Reading a cyclin surface: a two-helix binder, change by change

Picture a tyrosine on a helical surface, its ring lying among greasy neighbours, with a band of arginines not far away. What should a binder bring to such a place? The target is a cyclin N-terminal domain-containing protein from Mesangiospermae, the main group of flowering plants, and the sequence shown may be one domain of it. Cyclins are best known as partners that activate cyclin-dependent kinases. Nothing here has been tested at the bench: the structures, and every effect on binding, are a model's predictions.

Target sequence: MVSVLELSSNSLARLRRRLLEFLLHSSQKLIVRPIVKYTALSFFADRFFRSISRMRKAELFNDDGCWLLNPLTESNLQLFALVSIWISSKLHDSRPLSVKSLKSLGDVLITDQCFTTRDFAEAERVFMEVQSSDVD
Starting binder sequence: MEKKKGVLEFLKKFHRSLSKWFQEELEDFRKNPDLDEEDKEEYERLKKLYKEFKKDFEEILEEEKKK

Computed backbone of the complex, before any changes:
Amino acid sequence: MVSVLELSSNSLARLRRRLLEFLLHSSQKLIVRPIVKYTALSFFADRFFRSISRMRKAELFNDDGCWLLNPLTESNLQLFALVSIWISSKLHDSRPLSVKSLKSLGDVLITDQCFTTRDFAEAERVFMEVQSSDVD
Amino acid sequence: MEKKKGVLEFLKKFHRSLSKWFQEELEDFRKNPDLDEEDKEEYERLKKLYKEFKKDFEEILEEEKKK
């Protein structure tokens, strides 16, 4: 299993583009409003990847507290993309997406690994912790 | 009470940032004369994503005008 943190700059750029495509496709399948889709893109593409780049540069990727970031794989990043949509729906909708609907979509779209609803909840906590330094 | 601006201001800032990213990525492809087949397919996908991104933002702006 290859960690994203070991990729060359060119390979990382290609992965980022694939993940953005994945996020947009997932948003369409979940039939979310455009504001939910755009906010999710901001959380994932602008904030989450910036935080991961800082962790890669600072060599913080060997911590014992975060199995979803060690190793950081494309499947784990796909999970974080779905989580970004989930968080965005909680911010913008009175009835946000259910974790069950996200798991069902993940079972279809994430081909290399099956994530449980518990994994989604854990990924949400990790996602928020990675971005905590960017609180307004 | 939070000091954050309205949702529209947030979306405009985000739109500008991500548009710049798309434009820079597309320009990098256009400047490279030695694209292989995988790169050409990625370029076409990126152009499609940018078009969808712009369309979605236009829809958000249309909804705000109806207020």
């Amino acid at each position: 299993m290859v960690s994203v943190l070991e990729l060359s700059s060119n390979s990382l750029a290609r992965l980022r583009r694939r993940l953005l495509e994945f996020l947009l496709h997932s948003s369409q399948k979940l039939i979310v409003r455009p504001i939910v889709k755009y906010t999710a893109l901001s959380f994932f593409a602008d904030r989450f990847f910036r935080s991961i780049s800082r962790m890669r540069k600072a060599e913080l990727f060997n911590d014992d507290g975060c199995w979803l970031l060690n190793p950081l794989t494309e499947s784990n990043l796909q999970l974080f993309a779905l989580v970004s949509i989930w968080i965005s729906s909680k911010l913008h909708d009175s009835r946000p997406l259910s974790v069950k609907s996200l798991k069902s979509l993940g079972d279809v779209l994430i081909t290399d690994q099956c994530f449980t609803t518990r994994d989604f909840a854990e990924a949400e906590r990790v996602f928020m912790e990675v971005q905590s330094s960017d609180v307004d | 009470m939070e000091k954050k601006k309205g949702v529209l201001e947030f979306l405009k800032k985000f739109h500008r940032s991500l548009s710049k990213w798309f434009q820079e990525e597309l320009e990098d492809f256009r400047k490279n004369p030695d694209l292989d087949e995988e790169d050409k397919e990625e370029y076409e996908r990126l152009k499609k994503l940018y078009k969808e991104f712009k369309k979605d933002f236009e829809e958000i702006l249309e909804e705000e005008k109806k207020k």

The tyrosine is the target's Y38. Around it lie P34, I35, T39, L41 and S42, while R14, R16 and R17 supply positive charge. The starting binder, 67 residues long, lays two helices on this surface. In the model, F10, F14, F53, F57 and I60 cover the greasy part, W21 reaches L20, and acidic residues such as E25 and E42 pair with R17. This design is the first reference. Each round changes the current reference, and a change is carried forward only if the result improves on it.

Round 1. Is this binder improved by F14->M, a change in the middle of helix 1?
Result: It appears not; predicted binding stays about the same, and the reference stands. F14 packs against the target's Y38, L41 and S42. M14 keeps Y38 and S42 and exchanges L41 for T39. Methionine is also large and nonpolar, which probably explains why so little changes.

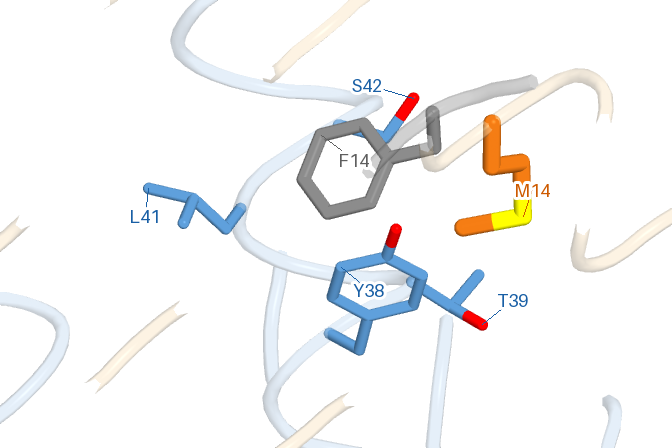
F14->M beside the target's Y38, T39, L41 and S42, with the old side chain gray, the new one orange and the target's residues blue. In every panel, a dashed line is a polar contact in that particular model; only those that persist from model to model count as bonds in the text.

Round 2. Categorise the pair F14->H in helix 1 and F53->R in helix 2.
Result: Affinity-reducing, and by a large margin in the prediction; the reference stands. Both phenylalanines pack on the target's Y38 beforehand. Afterwards the model cannot place either new side chain dependably, so there are no new contacts to read. A likely reason is that polar or charged groups replace greasy ones in a greasy pocket, though the pair cannot say which change does more harm.

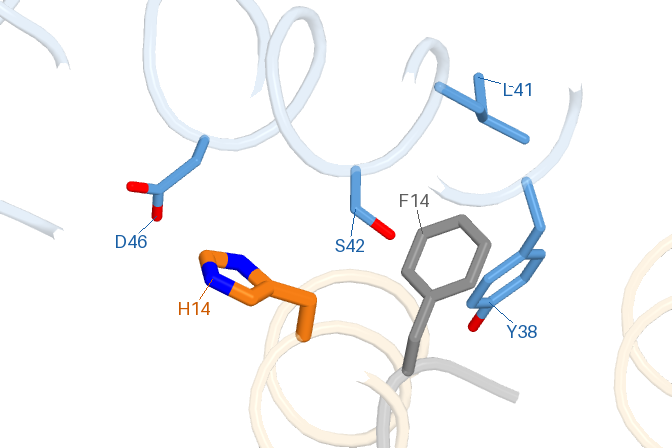
F14->H in helix 1, with the target's Y38, L41, S42 and D46.

Round 3. I would be grateful to learn whether the variant with N32->M, in the loop between the helices, and I60->M, near the end of helix 2, is expected to keep, gain or lose binding to the target.
Result: Likely to gain binding, by a clear step; both changes enter the reference. Residue 32 has no steady contact with the target before or after. M60 holds the same three target residues as I60 did: P34, I35 and Y38. Elsewhere, W21 now reaches the target's F49 and F22 its L20, while F14 lets go of Y38. The contacts do not show which change earns the gain.

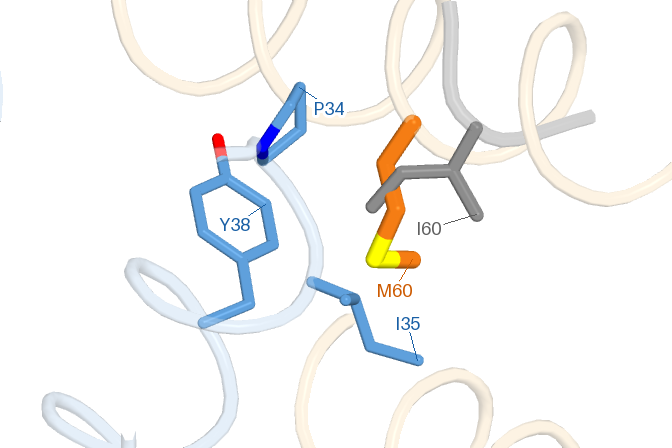
I60->M in helix 2, facing the target's P34, I35 and Y38.

Round 4. Is this binder improved by F10->N, early in helix 1, together with F57->H in helix 2?
Result: It appears not; predicted binding is about the same, and the reference stands. F10 gives up its packing on the target's S42, and N10 finds nothing steady in its place. H57 still packs on Y38, as F57 does. F14 also regains Y38, which may offset the loss at position 10. Histidine keeps an aromatic ring, a plausible reason why it is tolerated here.

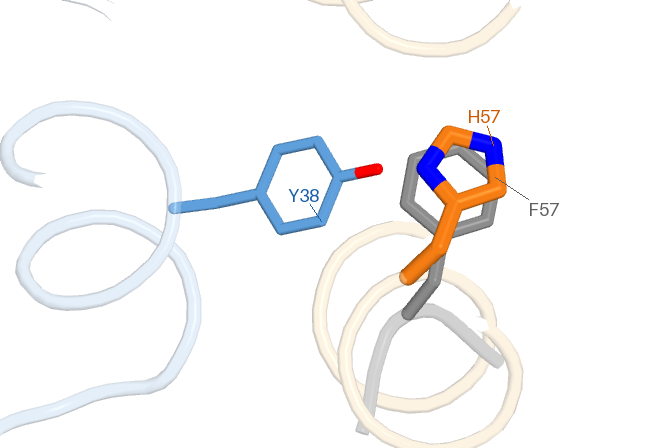
F57->H in helix 2, against the target's Y38.

Round 5. Categorise the pair S17->T and F29->E, both in helix 1.
Result: Affinity-reducing, by a plain margin in the prediction; the reference stands. S17 hydrogen-bonds to the target's R50, and T17 makes only slight contact with S42. F29 packs on the target's R17, and E29 forms a salt bridge with that same arginine. The whole pose shifts, and F22 loses L20. The new charge pair evidently does not make up for the rest, but the two changes are not separated.

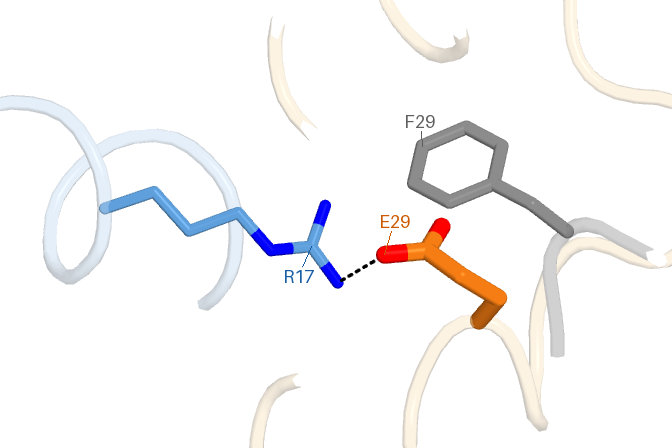
F29->E in helix 1, with the target's R17.

Round 6. I would be grateful to learn whether the variant with L11->I in helix 1 and E64->R near the end of helix 2 is expected to keep, gain or lose binding to the target.
Result: Likely to lose binding, heavily; the reference stands. L11 packs on the target's I35 and Y38, and E64 also rests against I35. Neither replacement gets a trustworthy position in the model. R64 reverses a charge close to the target's R33, so repulsion is one possible reason, but the share owed to I11 remains unknown.

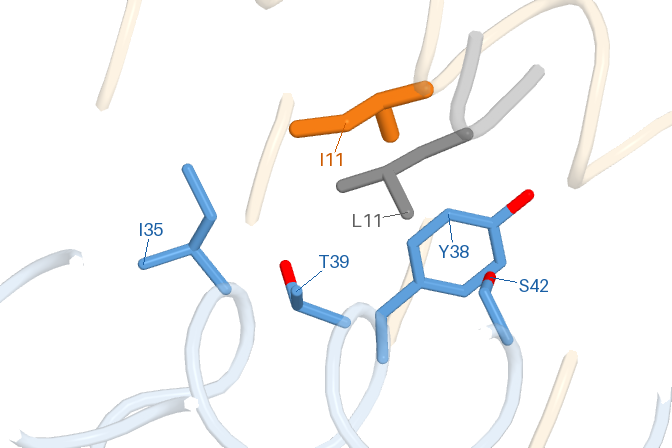
L11->I in helix 1, near the target's I35, Y38, T39 and S42.

Round 7. Is this binder improved by K3->R, close to the start of the chain, together with L11->P?
Result: It appears not; binding is predicted to worsen greatly, and the reference stands. Residue 3 has no steady target contact in either form. P11 keeps I35 but loses Y38, and W21 loses F49. Proline tends to disrupt a helix when placed inside one, which probably accounts for much of the damage, although the two changes come together.

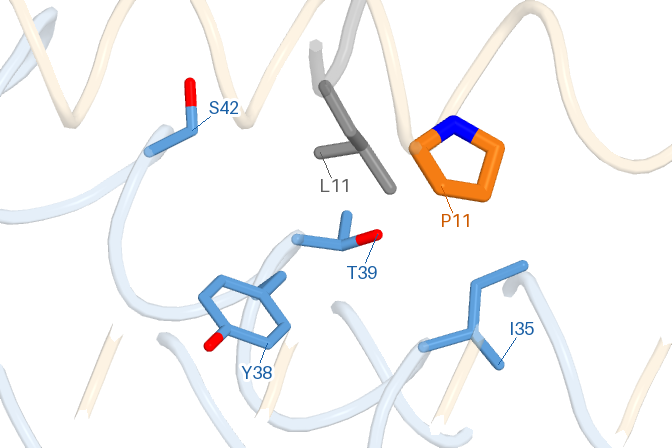
L11->P in helix 1, near the target's I35, Y38, T39 and S42.

Round 8. Categorise the pair K3->P and L18->I, both in helix 1.
Result: Affinity-reducing, plainly so in the prediction; the reference stands. L18 packs on the target's L41, whereas I18 packs on A45. F14 also leaves L41 and moves to D46, while E52 gains L24. One inference is that isoleucine, with its different branching, fits this spot less well. P3 touches nothing steadily, yet its effect on the helix cannot be excluded.

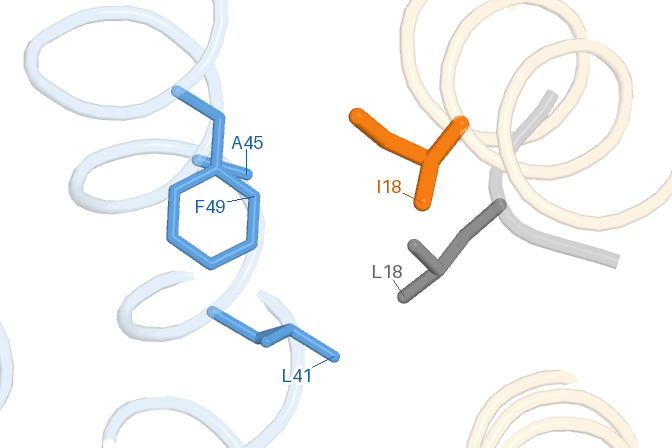
L18->I in helix 1, with the target's L41, A45 and F49.

Round 9. I would be grateful to learn whether the variant with E25->D in helix 1 and E42->I in helix 2 is expected to keep, gain or lose binding to the target.
Result: Likely to lose binding, and by a large amount; the reference stands. Both glutamates form salt bridges with the target's R17. The model settles on no reliable placement for D25 or I42. Isoleucine has no charge to offer an arginine, a likely part of the cost; what the shorter D25 contributes is not isolated.

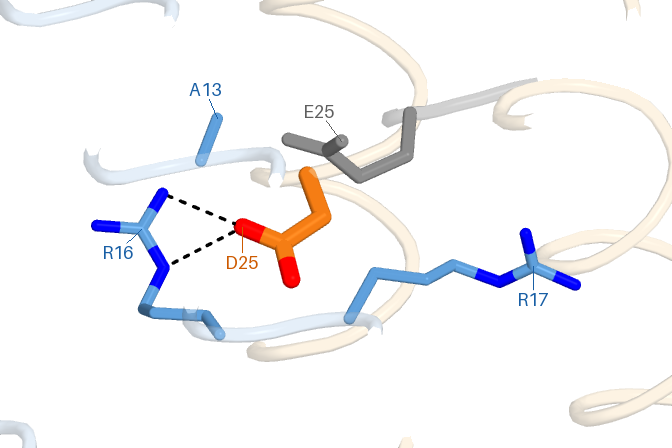
E25->D in helix 1, by the target's A13, R16 and R17.

Round 10. Is this binder improved by M60->F and E64->S, both toward the end of helix 2?
Result: It appears not; binding is predicted to be far worse, and the reference stands. F60 keeps I35 and Y38 but loses P34. S64 loses E64's contact with I35. There are gains elsewhere, F10 on F43 and W21 on R16, and K67 no longer crowds the like-charged R33. Perhaps the rigid ring suits this corner less well than flexible methionine, but the loss of E64 is mixed in.

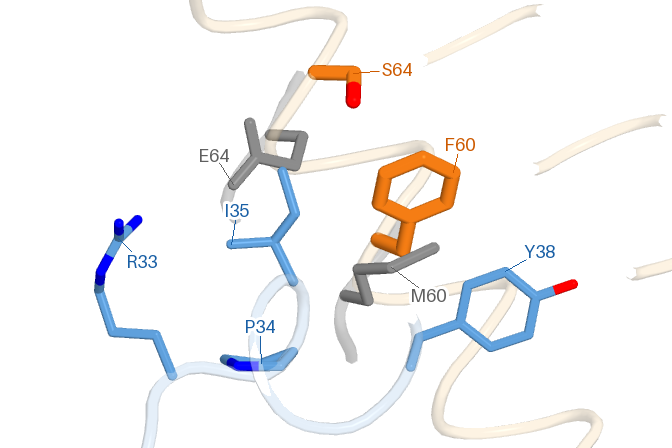
M60->F and E64->S in helix 2, with the target's R33, P34, I35 and Y38.

Round 11. Categorise M60->Q, a single change in helix 2.
Result: Affinity-reducing, by a large predicted margin; the reference stands. M60 packs on the target's P34, I35 and Y38, and Q60 has no dependable position at all. Here nothing else is altered, so the loss belongs to this change. Glutamine is similar in length to methionine but polar, so polarity is the probable culprit.

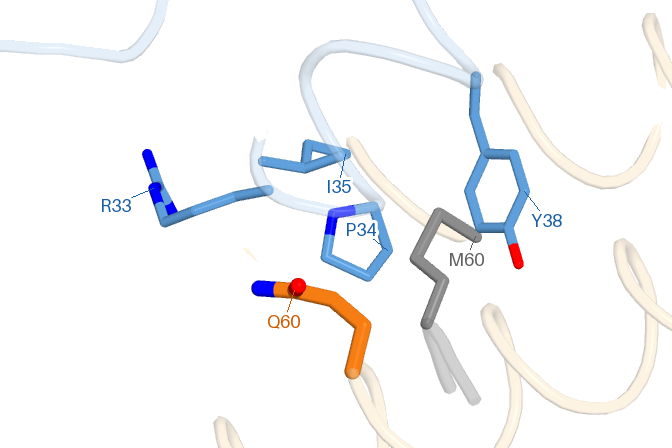
M60->Q in helix 2, with the target's R33, P34, I35 and Y38.

Round 12. I would be grateful to learn whether the F29->L variant, changed in helix 1, is expected to keep, gain or lose binding to the target.
Result: Likely to lose binding, by a plain margin; the reference stands. F29 packs on the target's R17, while L29 only grazes it. W21 also loses F49. Leucine lacks the flat aromatic face that can lie against an arginine, which may be why the contact thins.

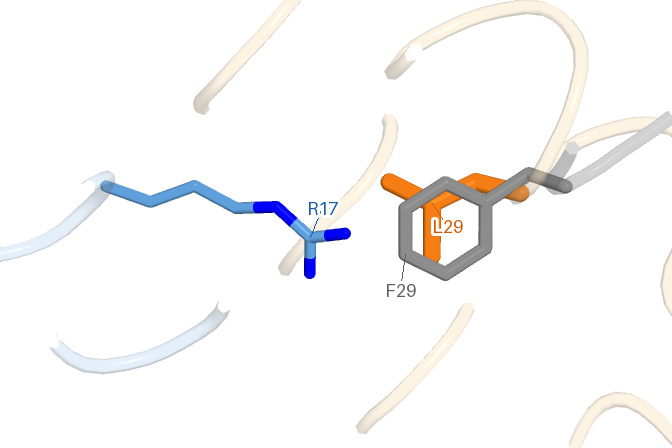
F29->L in helix 1, with the target's R17.

Round 13. Is this binder improved by F53->M, a single change in helix 2?
Result: It appears so; the predicted gain is clear, and M53 enters the reference. Both side chains pack on the target's Y38. The pose shifts, however: F14 now touches I35, Y38 and T39 while giving up L41, and K67 moves away from the like-charged R33. Flexible methionine may let the helices settle better around Y38.

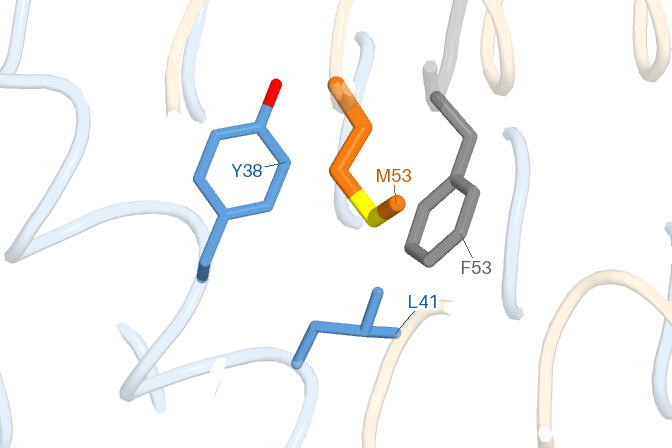
F53->M in helix 2, with the target's Y38 and L41.

Round 14. Categorise the pair L46->I and M60->Q, both in helix 2.
Result: Affinity-reducing, heavily so in the prediction; the reference stands. L46 packs on the target's R17, L20 and E21, and M60 on P34 and I35. Neither new side chain is placed with any confidence. Q60 is costly by itself in round 11, so it may account for this loss too; I46 cannot be judged from the pair.

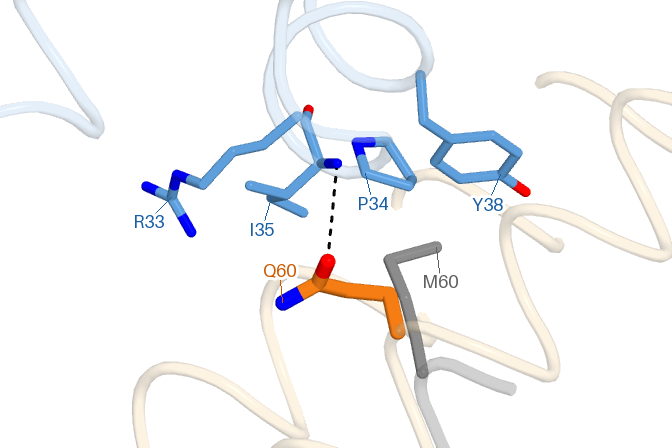
M60->Q in helix 2, with the target's R33, P34, I35 and Y38.

Round 15. I would be grateful to learn whether the W21->V variant, changed in helix 1, is expected to keep, gain or lose binding to the target.
Result: Likely to lose binding, by a wide margin; the reference stands. W21 packs on the target's L20, L41, A45 and F49. V21 keeps only F49 and adds R50. The pose shifts, F14 loses I35 and Y38, and L46 loses R17. Valine is much smaller than tryptophan, so it probably cannot fill the same space.

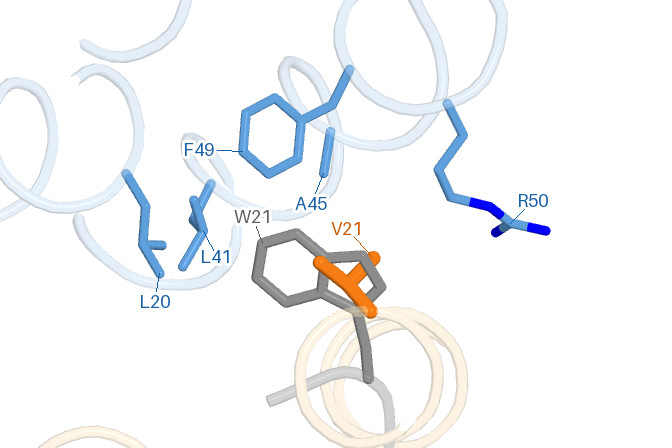
W21->V in helix 1, among the target's L20, L41, A45, F49 and R50.

Round 16. Is this binder improved by R45->V and L46->V, neighbours in helix 2?
Result: It appears not; predicted binding is about the same, and the reference stands. R45 has a salt bridge with the target's E21, and V45 merely packs on it. V46 keeps R17 and L20 but drops E21. Meanwhile F22 gains L41 and L49 gains L20. Those new greasy contacts may balance the lost charge pair.

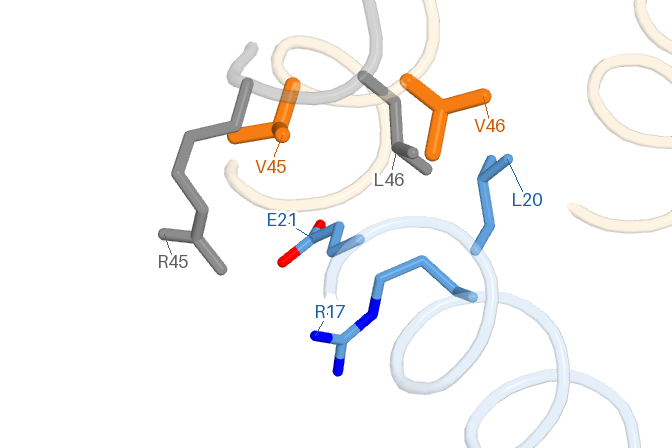
R45->V and L46->V in helix 2, with the target's R17, L20 and E21.

Round 17. Categorise E42->D, a single change in helix 2.
Result: Affinity-neutral, as far as the prediction can tell; the reference stands. In this reference E42 sits near the target's like-charged E21. D42 instead packs on R17 and forms a salt bridge with it. Yet R45 now comes close to R17, positive beside positive, which may cancel the benefit.

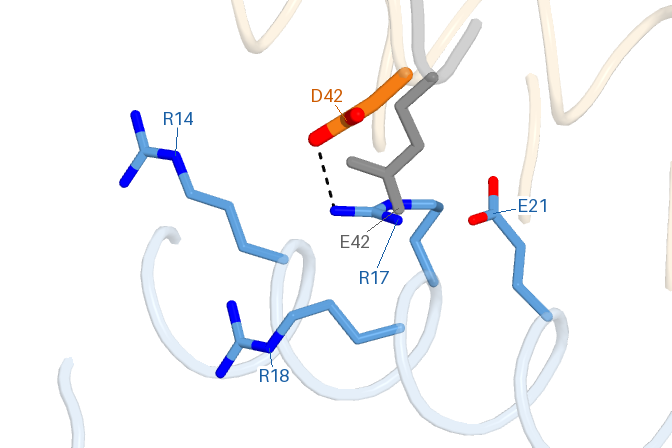
E42->D in helix 2, with the target's R14, R17, R18 and E21.

Round 18. I would be grateful to learn whether the K48->A variant, changed in helix 2, is expected to keep, gain or lose binding to the target.
Result: Likely to gain binding, by a clear step; A48 enters the reference. Neither K48 nor A48 has a steady contact with the target, and no other contact is seen to change. The contacts therefore leave this gain unexplained.

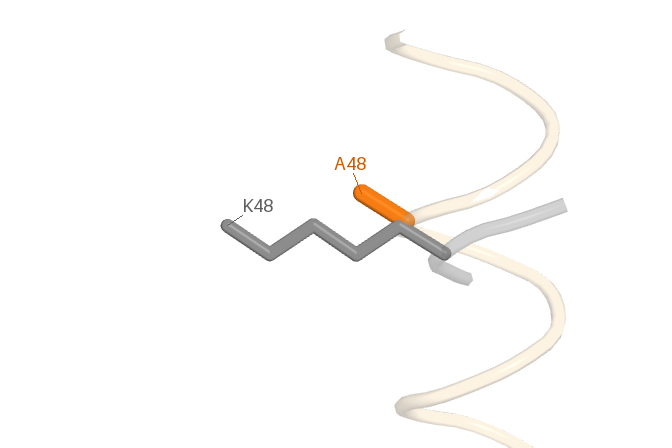
K48->A in helix 2, where no target residue is close enough to be drawn.

Round 19. Is this binder improved by F14->L and F29->V, both in helix 1?
Result: It appears so; the predicted gain is clear, and both changes enter the reference. F14 packs on the target's L41 and S42, while L14 packs on Y38 and T39. V29 still packs on R17, as F29 does. F10 gains I35 and H92, L18 gains S42, and L49 loses E21. Smaller greasy side chains may allow a closer fit, but the pair does not show which one matters.

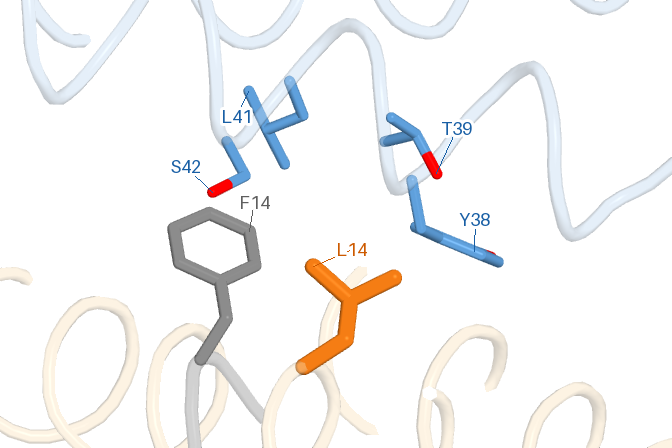
F14->L in helix 1, with the target's Y38, T39, L41 and S42.

The reference now standing is the best design of all, predicted to bind far better than the start. It carries F14->L, F29->V, N32->M, K48->A, F53->M and I60->M.

Final binder sequence: MEKKKGVLEFLKKLHRSLSKWFQEELEDVRKMPDLDEEDKEEYERLKALYKEMKKDFEEMLEEEKKK

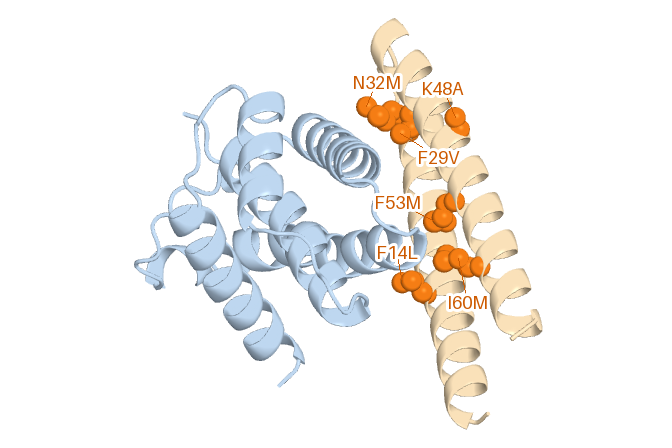
The whole final complex, target pale blue and binder pale orange, with the side chains that differ from the start as orange spheres.

What, then, does this target want from a binder? Around Y38, the predictions favor nonpolar side chains. At position 60, methionine is the best seen and glutamine is costly even alone; phenylalanine fares badly too, though only alongside the loss of E64. At position 53, methionine beats phenylalanine. Position 14 accepts methionine, and leucine arrives there as part of a winning pair. Position 57 appears to tolerate histidine in place of phenylalanine.

On helix 1, W21 needs its bulk to cover L20, L41, A45 and F49. L11 and L18 are best left as leucine on present evidence, although every change tried there came with another. Proline inside the helix is a poor bet.

Toward the arginines, the predictions favor acidic side chains: in the final model E25 and D28 pair with R16, D39 with R14, and E42 with R17. Aspartate serves about as well as glutamate at 42, while the pair that removes the charge there does badly. Position 29 is less settled: leucine alone loses to phenylalanine, and valine wins only in company.

Finally, avoid putting polar groups into the greasy patch, and be wary of adding positive charge near R33. And remember K48->A: a position that touches nothing can still alter the prediction, for reasons the contacts do not reveal.